The target is an SDR family NAD(P)-dependent oxidoreductase from Prevotellaceae.

Target sequence: MNILIIGATSGIGKALFLKYANADNRIGIVGRRTNLLNELSQQYPSKTIVSKADVTNLNEIEQAINTLLKEFGHLDLAIMCAGVGDINATLDYAIERPAIDTNVVGWTYVIDRLYCIFEQQGYGHLVAITSAGGLRGEPAAPAYSATKAYQINYMEAIRKKAFRNGGCITVTDVRP

Starting minibinder sequence: RKSYNVVVESIESLDEGARLTLEVTDQDGNSKTFIVDTKDLAAFILALGSLRVDFDSDDDDDLIFQ

All structures and binding effects here are computed predictions, not measurements.

## Step 1: G49->P

Binder G49 lies in the helix, where its backbone hydrogen-bonds to target H125. Against the target, G49->P is a predicted improvement on the starting design and becomes the current lead.

The proline ring rests against target H125 and T170. It probably supplies packing surface that glycine lacks, outweighing losses elsewhere, such as the contact of binder I45 with target V127.

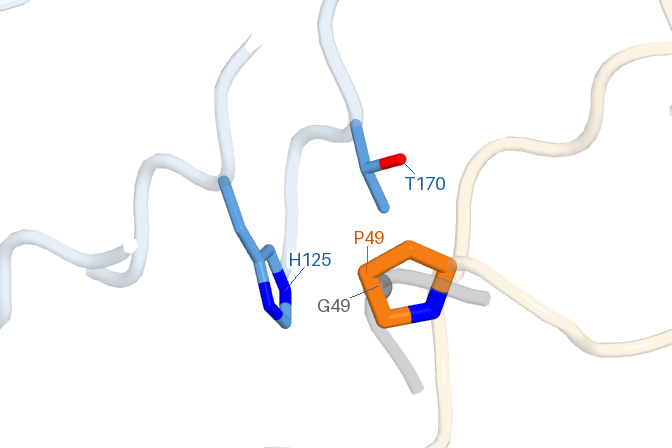
G49->P beside target H125 and T170, with the old side chain gray, the new one orange and target residues blue. In every panel, a dashed line is a polar contact in that particular model; the text goes by what most predictions agree on, which may be fewer bonds.

## Step 2: I45->L

Binder I45, a helical turn away, only grazes target L16, Y20, H125 and V127. Set against the current lead, the I45->L variant has inferior predicted binding and is dropped.

Leucine packs against target L16 and makes a backbone hydrogen bond to H125. These contacts look useful and do not explain the decline.

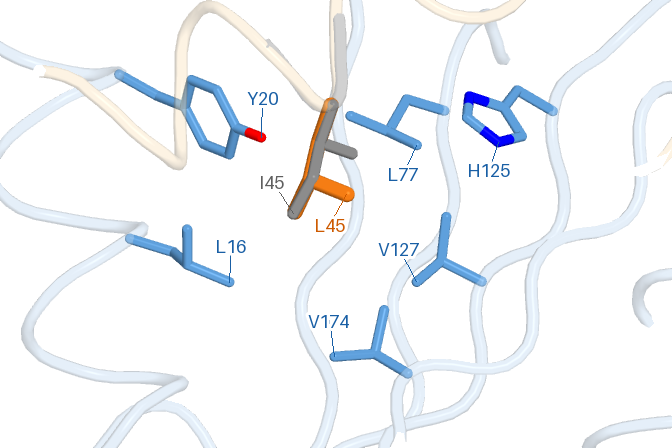
I45->L among target L16, Y20, H125 and V127.

## Step 3: Y4->F/L41->Y/L46->V

Binder loop residue Y4 brushes target T170. In the helix, L41 lightly touches target I12, and L46 sits against target M1 and Y20. Under these mutations, predicted affinity falls sharply, and the current lead stands.

F4 stays marginal, while Y41 meets target I12, V174 and P176. V46 contacts target K19 and Y20 but no longer M1. Binder A42 loses target Y20, and P49 loses target T170. The bulkier tyrosine and shorter valine may together unseat the helix, at a cost that a new salt bridge from binder E9 to target R175 does not repay.

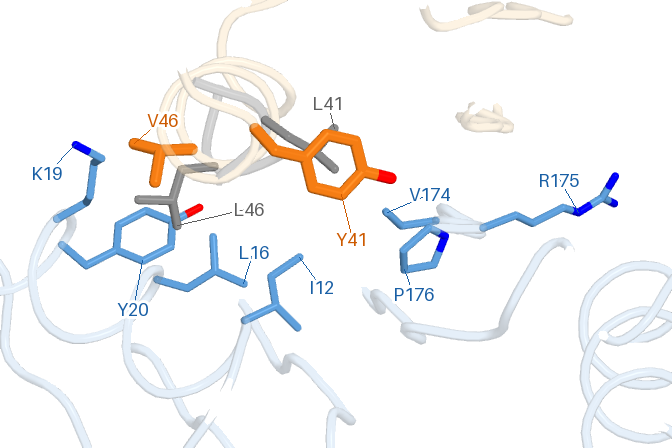
L46->V and L41->Y near target I12, K19, Y20, V174 and P176, with the old binder laid onto the new pose.

## Step 4: D26->G/I45->L/L48->Y

Binder D26, in the second strand, skims target F163. In the helix, I45 makes only light contacts and L48 leans on target H125. What happens to predicted binding is that it drops steeply, so none of the mutations is kept.

No reliable bound arrangement emerges. Tyrosine may crowd the helix face, or glycine may loosen the strand, and I45->L is already unfavorable alone.

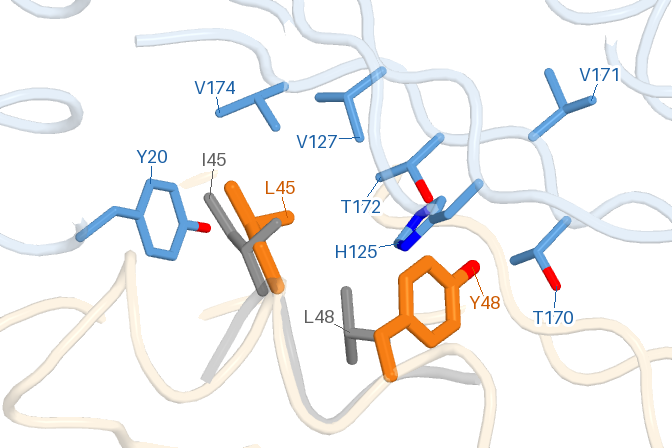
I45->L and L48->Y near target Y20, H125, V127 and T172.

## Step 5: A42->V/L46->F/P49->D

Along the binder helix, A42 contacts target K19 and Y20, L46 contacts target M1 and Y20, and P49 contacts target H125 and T170. The mutations are predicted to make a far looser binder than the current lead and are discarded.

The variant cannot be placed with confidence. Enlarging two packed side chains while putting a charge in place of proline plausibly spoils the fit, though the effects cannot be separated.

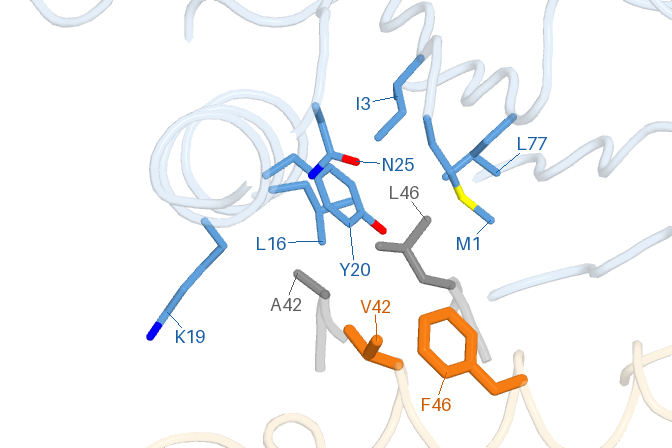
L46->F and A42->V near target M1, K19, Y20 and L77, with the variant laid onto the earlier design's pose.

## Step 6: N5->S/S50->K/V53->S/D54->N

Binder N5, in the first strand, lies against target R159. Binder S50 in the helix and V53 and D54 in the following loop make no lasting target contact. The computed verdict is detrimental, and the current lead remains.

S5 now hydrogen-bonds to target R175, and the binder's N-terminus gains hydrogen bonds to target G167, T170 and V171. These gains leave the result unexplained; the cost may lie within the binder's own fold.

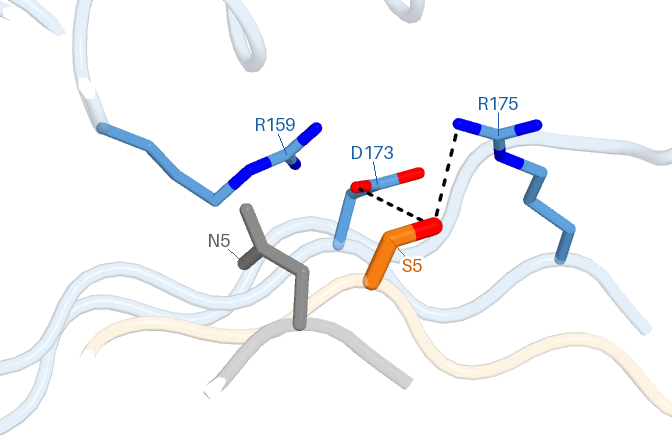
N5->S near target R159, D173 and R175, with the old binder laid onto the new pose.

## Step 7: S3->N/V7->I/L46->P/L48->R

Binder loop residue S3 grazes target F163, and strand residue V7 rests on target R175. Helix residues L46 and L48 cover target M1, Y20 and H125. The prediction is a large regression from the current lead, and the set is rejected.

The bound geometry is uncertain. Proline at 46 could break the helix, while arginine at 48 brings charge to a site that leucine filled.

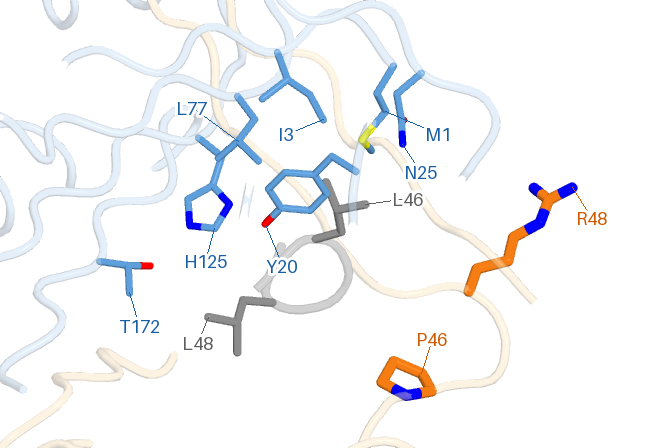
L46->P and L48->R near target M1, Y20, H125 and T172, with the variant laid onto the earlier design's pose.

## Step 8: S3->T/E23->R/P49->G

Binder S3 lightly touches target F163, E23 in the second strand has no steady partner on the target, and P49 packs against target H125 and T170. Compared with the current lead, the variant's modelled binding is inferior, so it is set aside.

T3 gains contacts with target G167 and C168, but G49 scarcely reaches the proline's former partners, and R23 comes close to the likewise positive target R175. Lost packing and charge repulsion are both plausible causes.

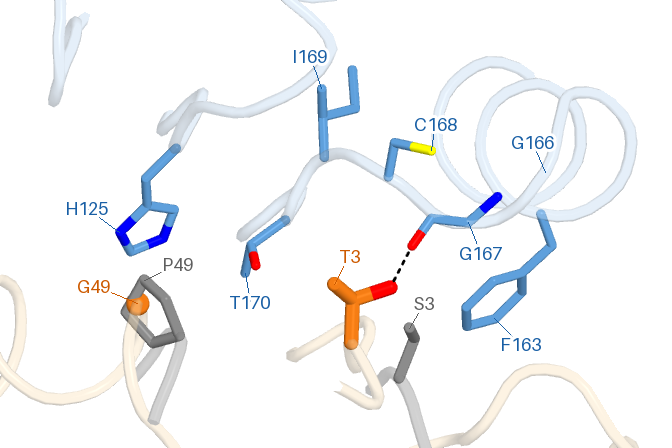
S3->T and P49->G near target H125, G167, C168 and T170.

## Step 9: V7->L/D26->L/L41->Y/L48->R

Binder V7 and L48 pack against target R175 and H125 respectively, while binder D26 and L41 just reach target F163 and I12. Under these mutations, expected affinity goes down greatly, and the current lead is retained.

No dependable complex is predicted. L41->Y and L48->R each recur from an earlier poor variant, which casts suspicion on them without isolating either.

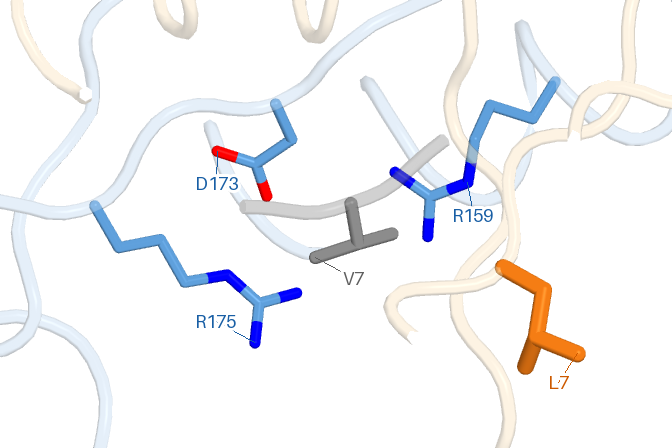
V7->L near target R159, D173 and R175, with the variant laid onto the earlier design's pose.

## Step 10: N5->G/K39->P/A42->S

Binder N5 contacts target R159, and K39, in the loop before the helix, has no stable target contact. Binder A42 packs against target K19 and Y20, with a backbone hydrogen bond to the latter. With these changes predicted binding goes up, and the variant becomes the current lead.

S42 keeps alanine's contacts, G5 touches the target only faintly, and binder S3 gains a hydrogen bond to target T170. P39 remains off the interface but may stiffen the approach to the helix. No single mutation can be credited.

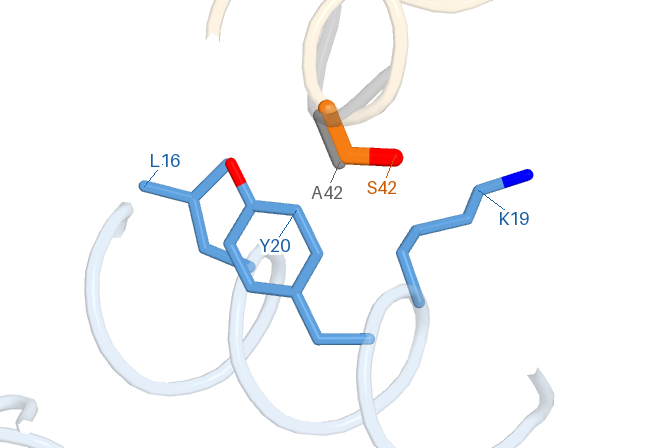
A42->S beside target L16, K19 and Y20.

## Step 11: R1->I/S3->N/E9->D/L46->F

Binder R1 and strand residue E9 brush target G167 and R175 respectively. Binder S3 hydrogen-bonds to target G167 and T170, and L46 nestles among target M1, Y20 and L77. The mutations are expected to make a much looser binder and are not carried forward.

The variant finds no convincing placement. Asparagine may disturb the serine's hydrogen bonds, and phenylalanine may be too large at 46, consistent with step 5.

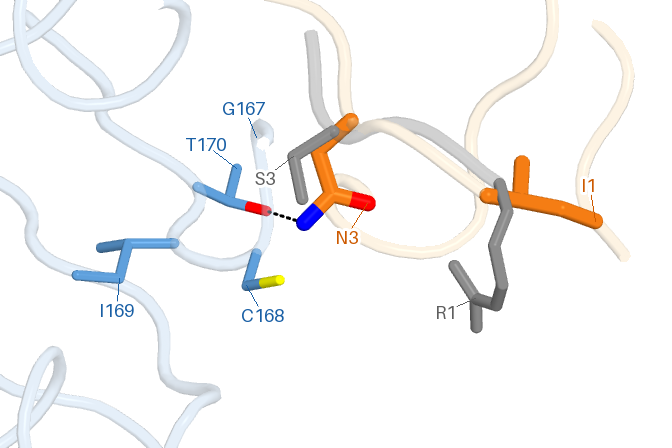
S3->N and R1->I near target G167, C168, I169 and T170.

## Step 12: R52->M/V53->S/Q66->N

Binder R52, V53 and Q66 are loop residues beyond the helix, none in steady contact with the target. The predicted verdict is strongly detrimental, leaving the current lead in place.

The binding mode becomes uncertain, and direct contacts offer no explanation. V53->S also appears in step 6, so this valine may support the binder's fold.

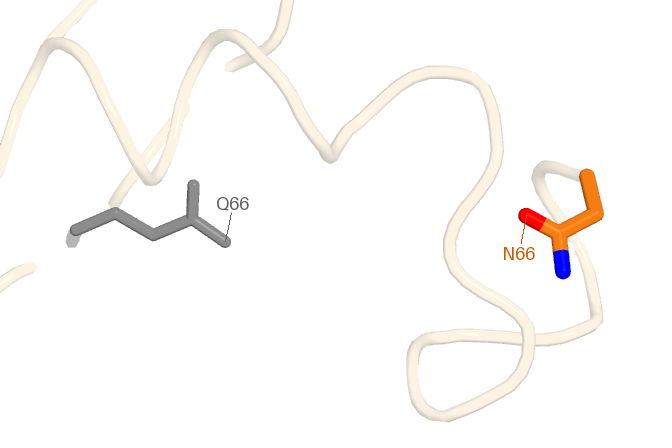
Q66->N, with the variant laid onto the earlier design's pose and no target residue close enough to draw.

## Step 13: I45->L

In the current lead, binder I45 packs against target L16 and L77, and its backbone hydrogen-bonds to target H125. The prediction for I45->L is essentially no change, so isoleucine stays.

Leucine keeps the hydrogen bond and target L16 but gives up packing against L77. The same mutation is unfavorable in step 2, suggesting that its effect depends on the surrounding sequence.

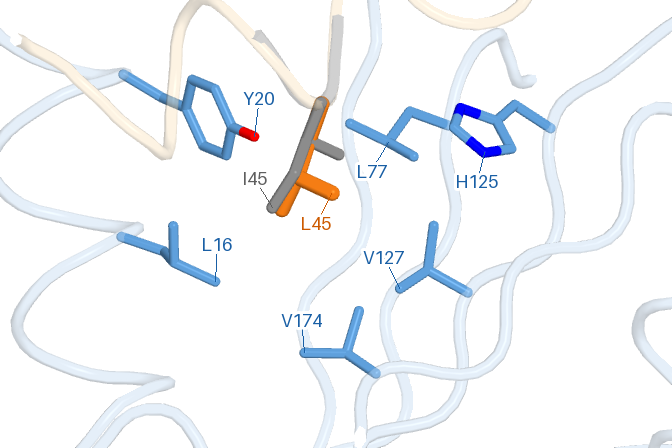
I45->L among target L16, L77, H125 and V127.

## Step 14: E16->D/K32->R/S42->A/P49->G

Binder E16, in a loop, and K32, in the third strand, lack persistent target contacts. Binder S42 meets target K19 and Y20, and P49 meets target H125 and T170. Set against the current lead, the variant shows inferior computed binding and is dropped.

A42 keeps serine's contacts. G49 makes a backbone hydrogen bond to target H125, but the proline's packing disappears, as does that of binder L48 against target H125 and T172. Given steps 1 and 8, removing proline is the likeliest cause.

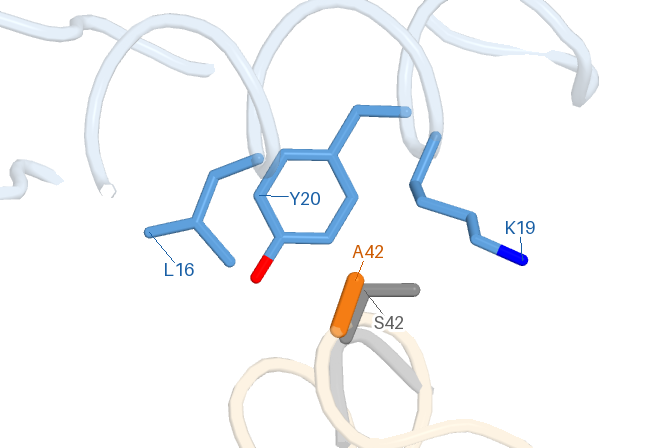
S42->A beside target L16, K19 and Y20.

## Step 15: L48->G

Binder L48 extends from the helix onto target H125 and T172. Under L48->G, predicted affinity goes down, and leucine is kept.

Glycine only skims target H125 and T170, and neighboring binder P49 loses its packing against target T170. A new salt bridge from binder D40 to target K19 does not compensate. Leucine's nonpolar bulk probably helps seat this end of the helix.

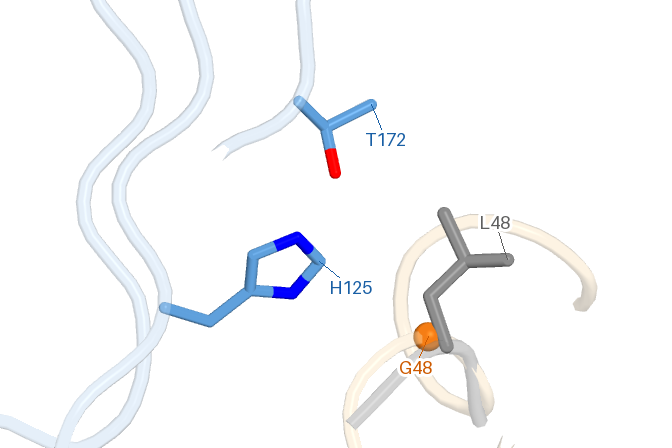
L48->G beside target H125 and T172.

## Step 16: I45->L/L48->G/I64->S

Binder I45 packs against target L16 and L77, and L48 against target H125 and T172, while I64 in the binder's tail has no regular target contact. What happens to modelled binding is that it falls, so the current lead holds.

L45 reaches target L16 and V127, and S64 stays off the interface. G48 again makes only faint contact, and P49 again loses target T170. As in step 15, the missing leucine at 48 is a likely cause.

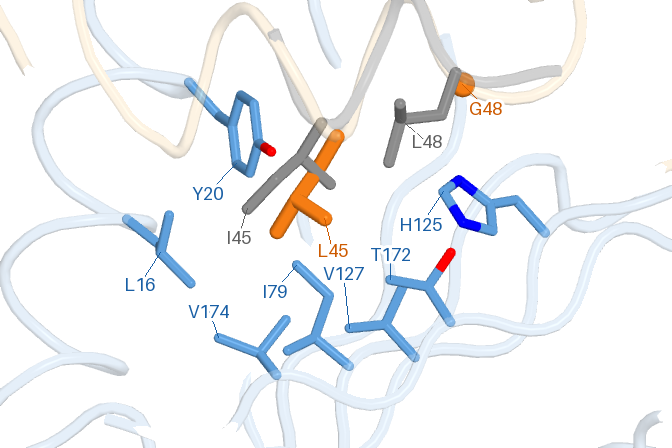
I45->L and L48->G near target L16, H125, V127 and T172.

## Step 17: V8->I/E16->K/L22->V/K32->R

Binder V8, in the first strand, forms backbone hydrogen bonds with target D173 and R175 and packs against target V174. Binder E16, K32 and second-strand L22 make no sustained target contact. The mutations are predicted to make a tighter binder, and all four enter the current lead.

I8 preserves valine's contacts, and binder I11 gains packing against target P176. Isoleucine keeps the beta-branched shape that suits a strand while adding nonpolar surface. The other three residues remain off the interface but may adjust the fold, so the credit cannot be assigned.

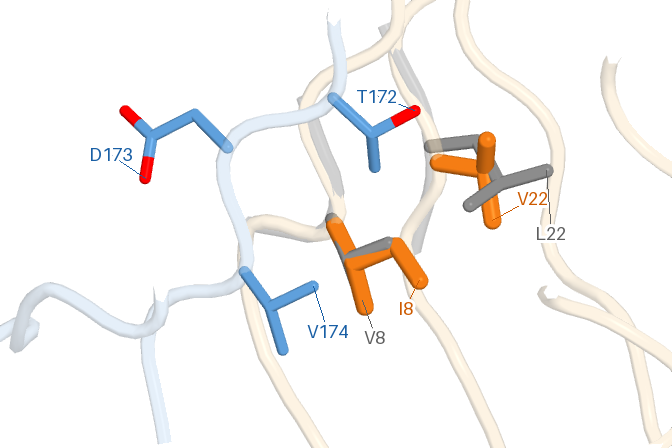
V8->I and L22->V with target T172, D173 and V174.

## The final design

The best design carries N5->G/V8->I/E16->K/L22->V/K32->R/K39->P/A42->S/G49->P. It is predicted to bind far better than the start, with a confidently modelled interface.

Final sequence: RKSYGVVIESIESLDKGARLTVEVTDQDGNSRTFIVDTPDLSAFILALPSLRVDFDSDDDDDLIFQ

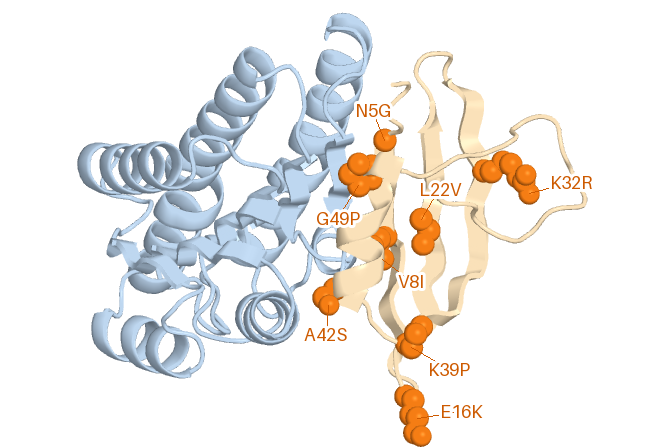
The whole final complex, with the target pale blue, the binder pale orange and side chains that differ from the start as orange spheres.

The predictions favor a binder that grips this target with a strand and a helix. On the strand, binder V6 and I8 pair through their backbones with target V171, D173 and R175. Beta-branched nonpolar side chains at binder positions 6, 7, 8 and 11 cover target T172 through P176. Just before the strand, a small polar serine at binder position 3 hydrogen-bonds to target G167 and T170, while binder Q27 rests on target F163.

On the helix, the best-supported preferences are proline at 49, against target H125 and T170, and leucine at 48, against target H125 and T172. The predictions also favor a small residue at 42 beside target K19 and Y20, isoleucine at 45 against target L16, and leucine at 46 against target M1 and Y20.

They disfavor glycine at binder positions 48 and 49. Less certainly, because the evidence comes from combined mutations, they disfavor aromatic residues at 41, 46 or 48, proline or valine at 46, charge at 48 or 49, serine at 53, and added positive charge near target R175. New polar contacts elsewhere do not appear to make up for lost helix packing.